# Side-chain changes in a minibinder against a DUF3783 protein

The target is a DUF3783 domain-containing protein from Veillonellaceae.

Target sequence: MAQKTVLAINFTKERLQQLKPLAVLVKAPVRPVGEEEKERTIGQVMGLSPQEIAAIENLKPTAAEVAEEQKETAGDSIVIEEPVTQEAIVLCGFENKDVHTLLDAIRGSRLKSVPLKAMLTPHNISWTVQYMLTELAKEYAYFRQKR

Starting binder sequence: SKETREKFEKVRRIIRKLAKEGNIAKAKLLRRLLKIGIFMQALVEPGKPVPRFYLRSLYENFQ

A model of the two together, with the target as the first chain:
Amino acid sequence: MAQKTVLAINFTKERLQQLKPLAVLVKAPVRPVGEEEKERTIGQVMGLSPQEIAAIENLKPTAAEVAEEQKETAGDSIVIEEPVTQEAIVLCGFENKDVHTLLDAIRGSRLKSVPLKAMLTPHNISWTVQYMLTELAKEYAYFRQKR
Amino acid sequence: SKETREKFEKVRRIIRKLAKEGNIAKAKLLRRLLKIGIFMQALVEPGKPVPRFYLRSLYENFQ
Repeated sequence: MAQKTVLAINFTKERLQQLKPLAVLVKAPVRPVGEEEKERTIGQVMGLSPQEIAAIENLKPTAAEVAEEQKETAGDSIVIEEPVTQEAIVLCGFENKDVHTLLDAIRGSRLKSVPLKAMLTPHNISWTVQYMLTELAKEYAYFRQKR
Repeated sequence: SKETREKFEKVRRIIRKLAKEGNIAKAKLLRRLLKIGIFMQALVEPGKPVPRFYLRSLYENFQ
């Protein structure tokens, strides 16, 4: 497994062909993720063991360390109908410079329409692909309503 | 804090073990996740809200 990877969720073959050249700019392979993997965790998709996933997840701030008013998330009241078919990109193992480079390239391409984007972090490493899609869709819908 | 330091040290031990076993790709991935964890922890301030996702700092870079 490469240290840097772009997970491409719900992409068609044609859209993958547009994404791969952009990912070359940051030397990151593109790994397609389809319906068959929706119940796997992001950490599992990246080939991490349960022990590795748990150890990384433990790095996130605890509920006691997070301010009370932040425990609610944007779009919590928004209902998202499954399955989420929106395209999603998850950046795994990226340094911040490479994230900026890739996102700028995406913004200047036909892929600017991709609605859901995230990084792999201690916060979401144990999320299933399905749960991640749902949470990202809620946030996307919330912020579109605010425009 | 002491408990937070212990969590990070546990990950460092896992990374060292992977490197010794020759699993360099996994070691590098976990090392990057460790750095993100350190950054997330540095954003925790008593009495102040923490950004809901660290990815929200990347969202700021979209603007």

All structures and outcomes here are computed predictions of interface quality, untested by experiment.

## Helix 2 and the binder's C-terminal region

Trial 1 changes the starting binder's lysine 28 to tyrosine, leucine 34 to tryptophan, proline 49 to glutamate and leucine 58 to tyrosine. It scores about level with the parent, meaning the best design so far, which gives way only to a superior variant. Tyr28 trades packing on target Gln3 for a hydrogen bond to Glu95, and Tyr58 reaches target Thr121 as well as Met119. Binder positions 49 and 50 let go of target Gln70, perhaps offsetting those gains.

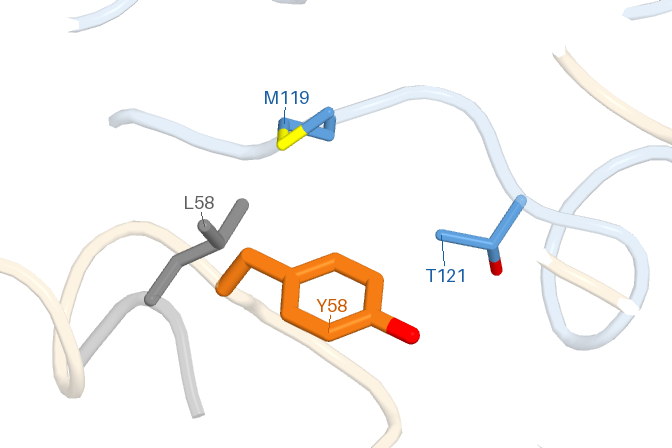
Leucine 58 to tyrosine beside target Met119 and Thr121, with the old binder overlaid on the new pose, the old side chain gray, the new orange and target residues blue. These views use one predicted model apiece and draw its polar contacts as dashes; the discussion ignores those that don't recur across predictions.

Trial 2, lysine 48 to glutamate and tyrosine 54 to leucine, leaves the score essentially unchanged. Both original loop residues only graze the target, and their replacements do no more, which may explain the tolerance.

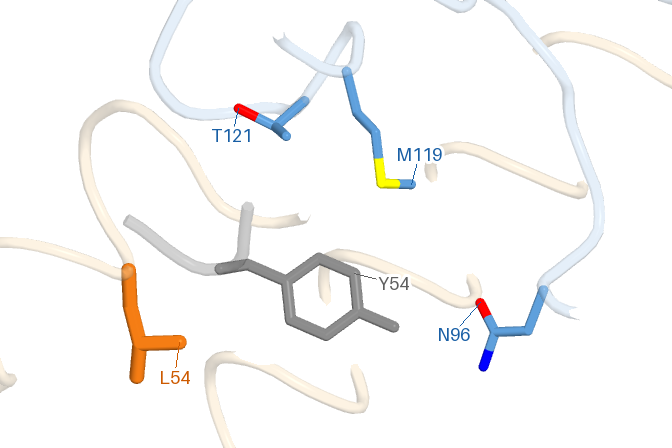
Tyrosine 54 to leucine, with target Asn96, Met119 and Thr121.

Trial 3 combines leucine 29 to tryptophan, leucine 30 to phenylalanine, leucine 58 to phenylalanine and phenylalanine 62 to tyrosine. The result is roughly a tie. Leu29 rests on target Met46 and Leu48, while the broad Trp29 ring also reaches Gln3, Cys92 and Leu120, among others. However, the pose shifts, Tyr62 leaves target Leu103 and Arg107 for Asn96 and Met119, and binder Lys26 loses its packing on target Leu48 and Glu52. Extra bulk seems to rearrange the interface without improving it.

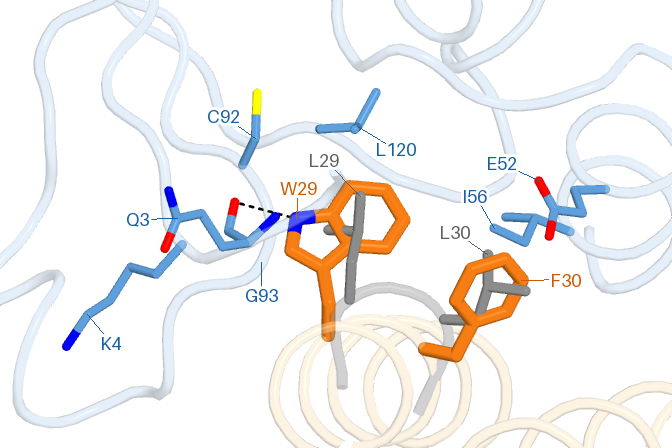
Leucine 29 to tryptophan and leucine 30 to phenylalanine, with target Gln3, Glu52, Ile56, Cys92 and Leu120.

Trial 4 takes lysine 26 to isoleucine and arginine 32 to tryptophan, and scores far below the parent. No reliable pose emerges, so only the old contacts offer clues. Lys26 forms a salt bridge with target Glu52, and Arg32 hydrogen-bonds to target Asn96 and the Phe94 backbone. Replacing both charged side chains with hydrophobic ones plausibly disrupts these polar anchors.

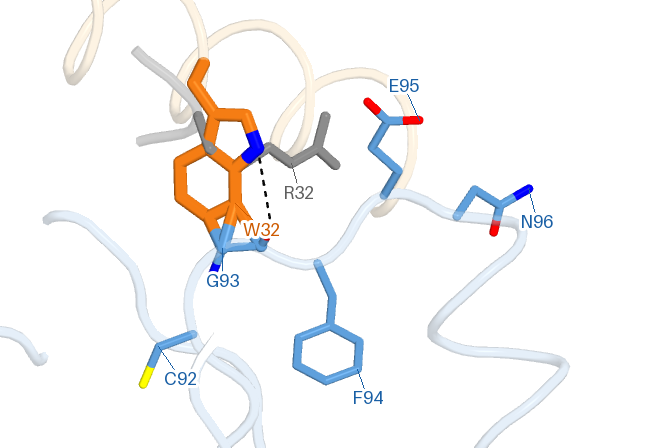
Arginine 32 to tryptophan, with the target stretch from Cys92 to Asn96.

Trial 5 changes alanine 25 to arginine, leucine 30 to serine, leucine 34 to methionine and phenylalanine 62 to leucine. The variant is far inferior by the score and cannot be placed with confidence. In the parent, Leu30 lies against target Leu48, Glu52 and Ile56, and Phe62 against target Leu103 and Arg107. Small, polar serine would suit the first, largely hydrophobic patch poorly, but any of the mutations could contribute.

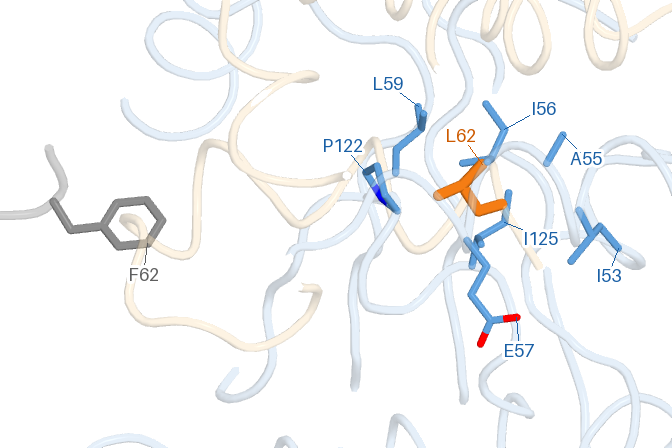
Phenylalanine 62 to leucine, with the variant overlaid on the parent's pose and target Ile56, Leu59 and Pro122 among the residues drawn.

Trial 6 pairs isoleucine 36 to leucine with asparagine 61 to serine and scores about the same as the parent. Binder residue 36 moves from target Thr121 and Pro122 to Met119, while Ser61 gives up only a faint contact. Binder Tyr54 picks up target Pro61 and Pro122 as binder Met40 releases them, possibly an even exchange.

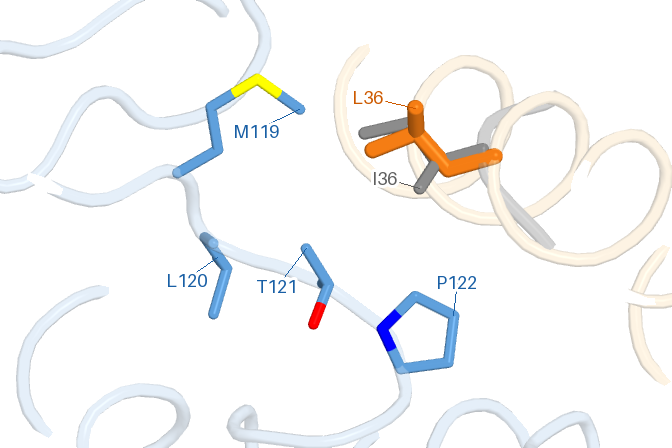
Isoleucine 36 to leucine, with target Met119 through Pro122.

## Helix 1 and the loop between helices 2 and 3

Trial 7 introduces phenylalanine 8 to tyrosine, lysine 28 to asparagine, arginine 32 to histidine and tyrosine 54 to valine. The score hardly moves. Tyr8 and Asn28 retain their respective target partners, Leu59 and Gln3. His32 loses target Glu95 and Asn96 but still hydrogen-bonds to the Phe94 backbone, suggesting that a compact polar ring can do part of arginine's job.

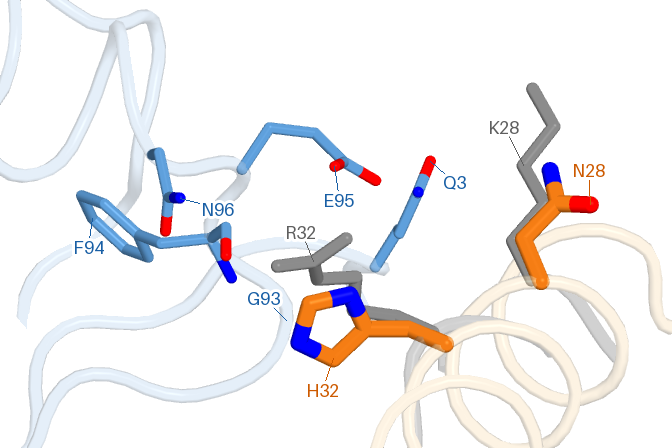
Arginine 32 to histidine and lysine 28 to asparagine, with target Gln3 and Gly93 through Asn96.

In trial 8, lysine 7 to valine and leucine 34 to phenylalanine give a design on a par with the parent. Both new hydrophobic side chains settle against target Leu59. Meanwhile, binder Leu29 loses target Met46 and Leu48, so packing seems to be redistributed with no net benefit.

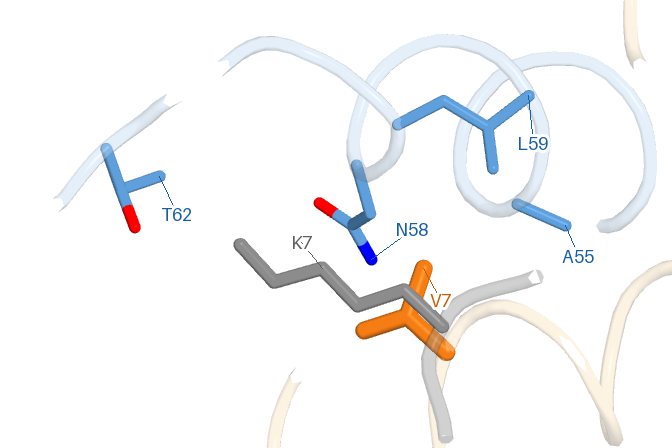
Lysine 7 to valine, with target Ala55, Asn58, Leu59 and Thr62.

Trial 9 changes lysine 7 to arginine and asparagine 61 to glutamate. It scores above the parent, and both mutations carry forward. Lys7 simply leans on target Asn58, whereas Arg7, whose guanidinium group offers several hydrogen-bond donors, also bonds to that residue's backbone and forms a salt bridge with target Glu65. In helix 3, Asn61 only brushes target Arg107, but Glu61 hydrogen-bonds to it through the binder backbone. Either site could account for the gain.

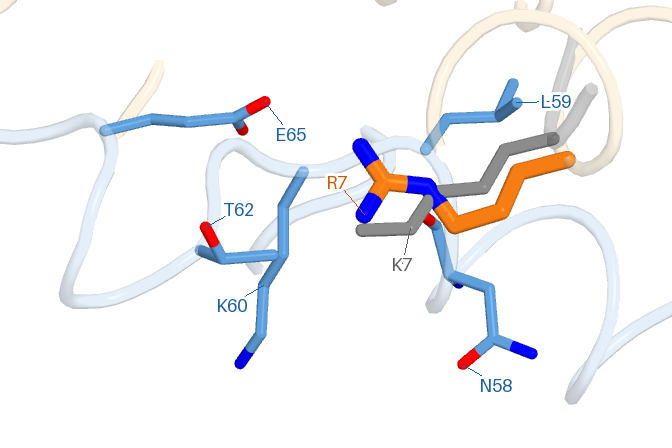
Lysine 7 to arginine, with target Asn58, Leu59 and Glu65.

Trial 10 adds phenylalanine 8 to glutamine, leucine 18 to methionine, valine 50 to isoleucine and arginine 56 to glycine. This design is superior by the score and becomes the parent. Gln8 stays on target Leu59, and Met18 remains peripheral. Where Val50 scarcely meets the target, Ile50 packs against target Pro61 and makes a backbone hydrogen bond to Gln70.

Gly56 gives up arginine's salt bridges with target Asp76 and Glu135 for a backbone-to-backbone hydrogen bond with Met119, in a target strand. Binder Phe53 also settles on target Asn96 and Met119. Glycine's small size and flexibility may let the loop lie along that strand, although no variant isolates the effect. Arg7 loses its salt bridge, so that contact appears dispensable here.

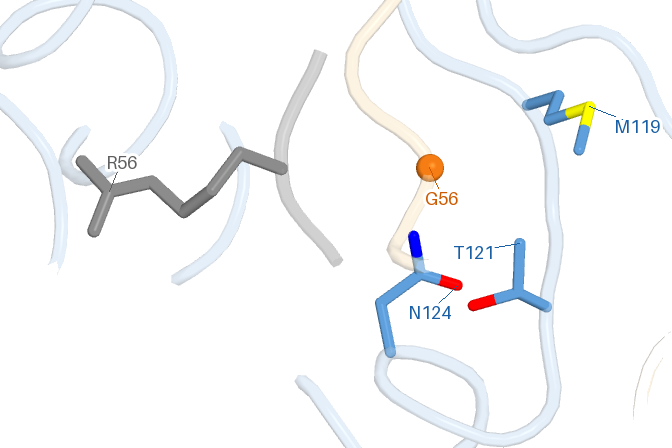
Arginine 56 to glycine, with the old binder overlaid on the new pose, beside target Met119, Thr121 and Asn124.

## The middle of helix 2 and the end of helix 3

Trial 11, leucine 33 to tyrosine and lysine 35 to histidine, scores far below the new parent. Leu33 nestles among target Ile56, Leu120 and Thr121, whereas Tyr33 only skims Leu120 and Pro122 in a shifted pose. Binder residue 35 is marginal before and after, so a poor fit of the larger, hydroxyl-bearing ring is the likelier cause.

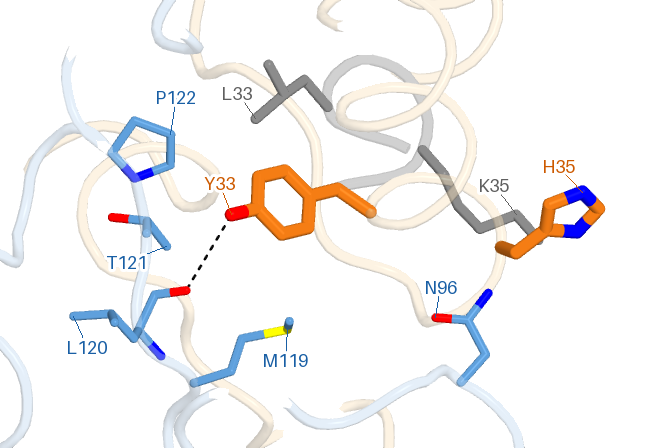
Leucine 33 to tyrosine and lysine 35 to histidine, with the old binder overlaid on the new pose, near target Asn96, Leu120 and Pro122.

Trial 12 changes isoleucine 36 to methionine and glycine 47 to isoleucine. By the score, it is greatly inferior. Met36 keeps target Thr121 and Pro122, and Gly47 has little contact to lose, so the local contacts do not explain the drop. Binder Arg32 does lose its packing on target Phe94 and its bond to Asn96, perhaps through an indirect change in shape.

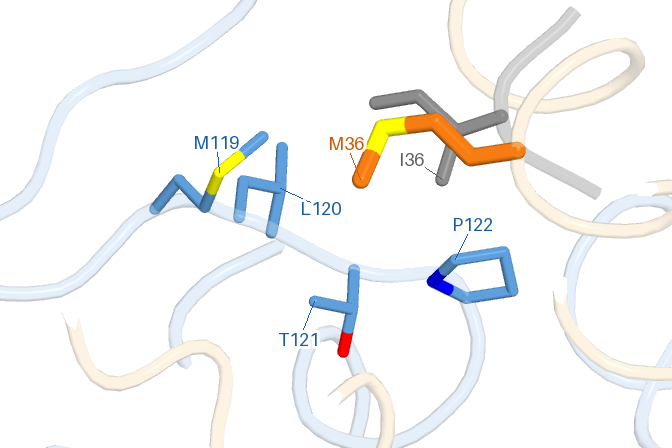
Isoleucine 36 to methionine, with target Met119 through Pro122.

With arginine 7 to isoleucine and leucine 33 to phenylalanine, trial 13 scores far below the parent and yields no trustworthy pose. Arg7 by now only rests on target Asn58, and its position tolerates valine in trial 8. Suspicion therefore falls on Phe33, whose ring may not fit between target Ile56 and Leu120 even without tyrosine's hydroxyl.

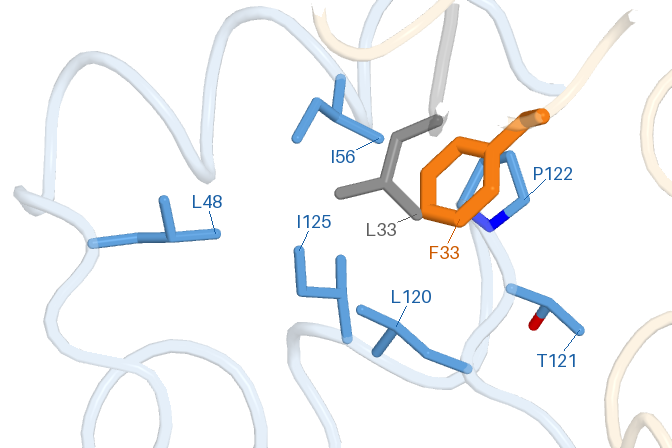
Leucine 33 to phenylalanine, with target Leu48, Ile56, Leu120 and Thr121.

Trial 14 combines lysine 28 to threonine, arginine 32 to tyrosine, tyrosine 54 to glutamine and phenylalanine 62 to proline. It is far inferior by the score. Tyr32 finds a hydrogen bond to the target's Leu120 backbone but forfeits arginine's bonds to Phe94 and Asn96 and its salt bridge with Glu95. Pro62, a poor helix former, abandons the target patch around Leu103, Ile106 and Arg107 for Arg147. Both losses plausibly matter.

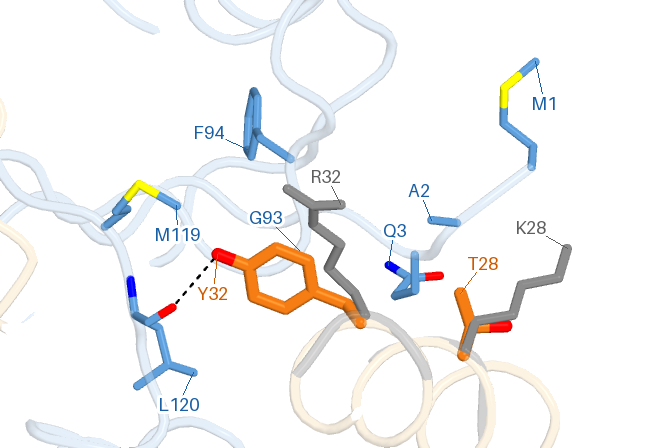
Arginine 32 to tyrosine and lysine 28 to threonine, with target Ala2, Gln3, Gly93, Phe94 and Leu120.

Trial 15 takes leucine 33 to arginine and phenylalanine 62 to histidine. The variant scores far below the parent, and its placement is uncertain. Arginine would bring a charge beside target Ile56 and Leu120, while histidine would offer target Leu103 and Ile106 a smaller, more polar ring. Both hydrophobic anchors may suffer at once.

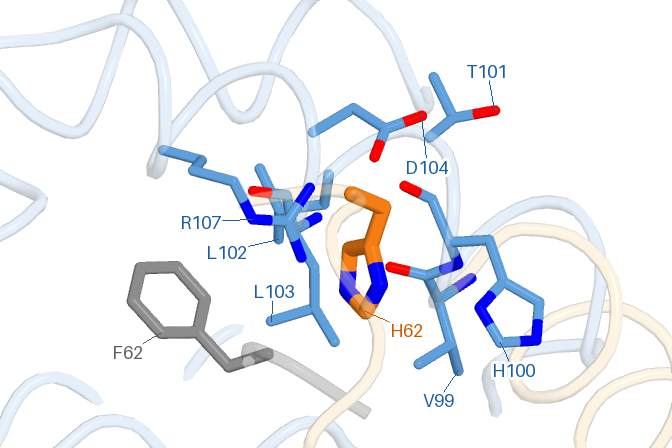
Phenylalanine 62 to histidine, with the variant overlaid on the parent's pose, near target Val99, His100, Leu103 and Arg107.

Trial 16, leucine 33 to isoleucine and isoleucine 50 to valine, scores below the parent, though less drastically. Ile33 keeps target Ile56 and Leu120 but exchanges Thr121 for Pro122, and binder Arg32 loses its hydrogen bonds to target Phe94 and Asn96. The shorter Val50 no longer holds target Pro61 or Gln70. Altered branching, reduced reach or both may be responsible.

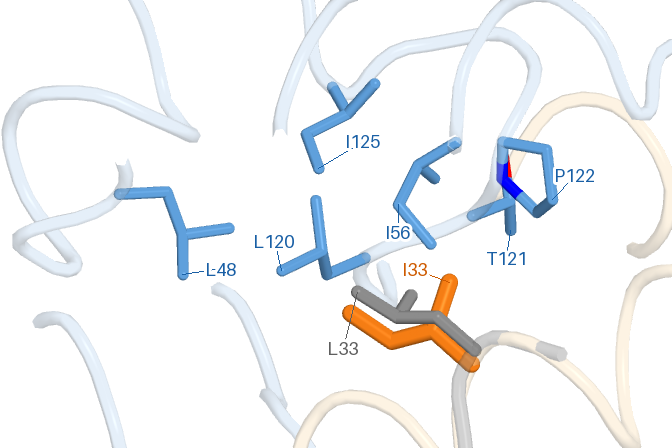
Leucine 33 to isoleucine, with target Ile56, Leu120, Thr121 and Pro122.

## The whole interface

The best design comes from trial 10 and scores above the start, with a confidently predicted interface. It carries lysine 7 to arginine, phenylalanine 8 to glutamine, leucine 18 to methionine, valine 50 to isoleucine, arginine 56 to glycine and asparagine 61 to glutamate.

Final binder sequence: SKETRERQEKVRRIIRKMAKEGNIAKAKLLRRLLKIGIFMQALVEPGKPIPRFYLGSLYEEFQ

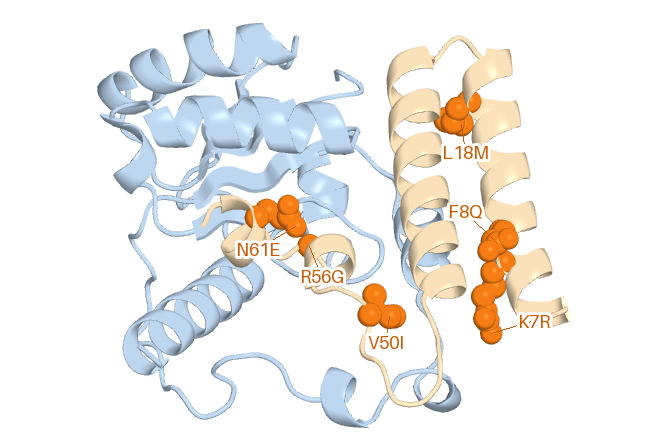
The final complex, with the target pale blue, the binder pale orange and side chains that differ from the start as orange spheres.

In helix 2, the predictions favor leucine at binder position 33, against target Ile56, Leu120 and Thr121. Every replacement tried scores lower, though always alongside another mutation. They also favor hydrophobic side chains at binder positions 29 and 30, near target Leu48, and polar anchors nearby: Lys26 for target Glu52, and Arg32, with histidine tolerated, for the target loop around Phe94.

Further along the binder, the favored combination has Ile50 reaching target Pro61, Gly56 and Leu58 pairing with the backbone of the target's Lys117 to Met119 strand, and a large aromatic residue at position 62, where phenylalanine covers target Leu103 and Ile106. Arg7 and Glu61 help as a pair, although binder positions 7 and 8 accept varied chemistry.

The predictions argue against aromatic or charged residues at binder position 33, bulky aromatics at 32 and smaller side chains at 62. Added bulk at the edges brings no evident gain, so predicted binding seems to depend more on closely fitted hydrophobic anchors and well-placed backbone hydrogen bonds.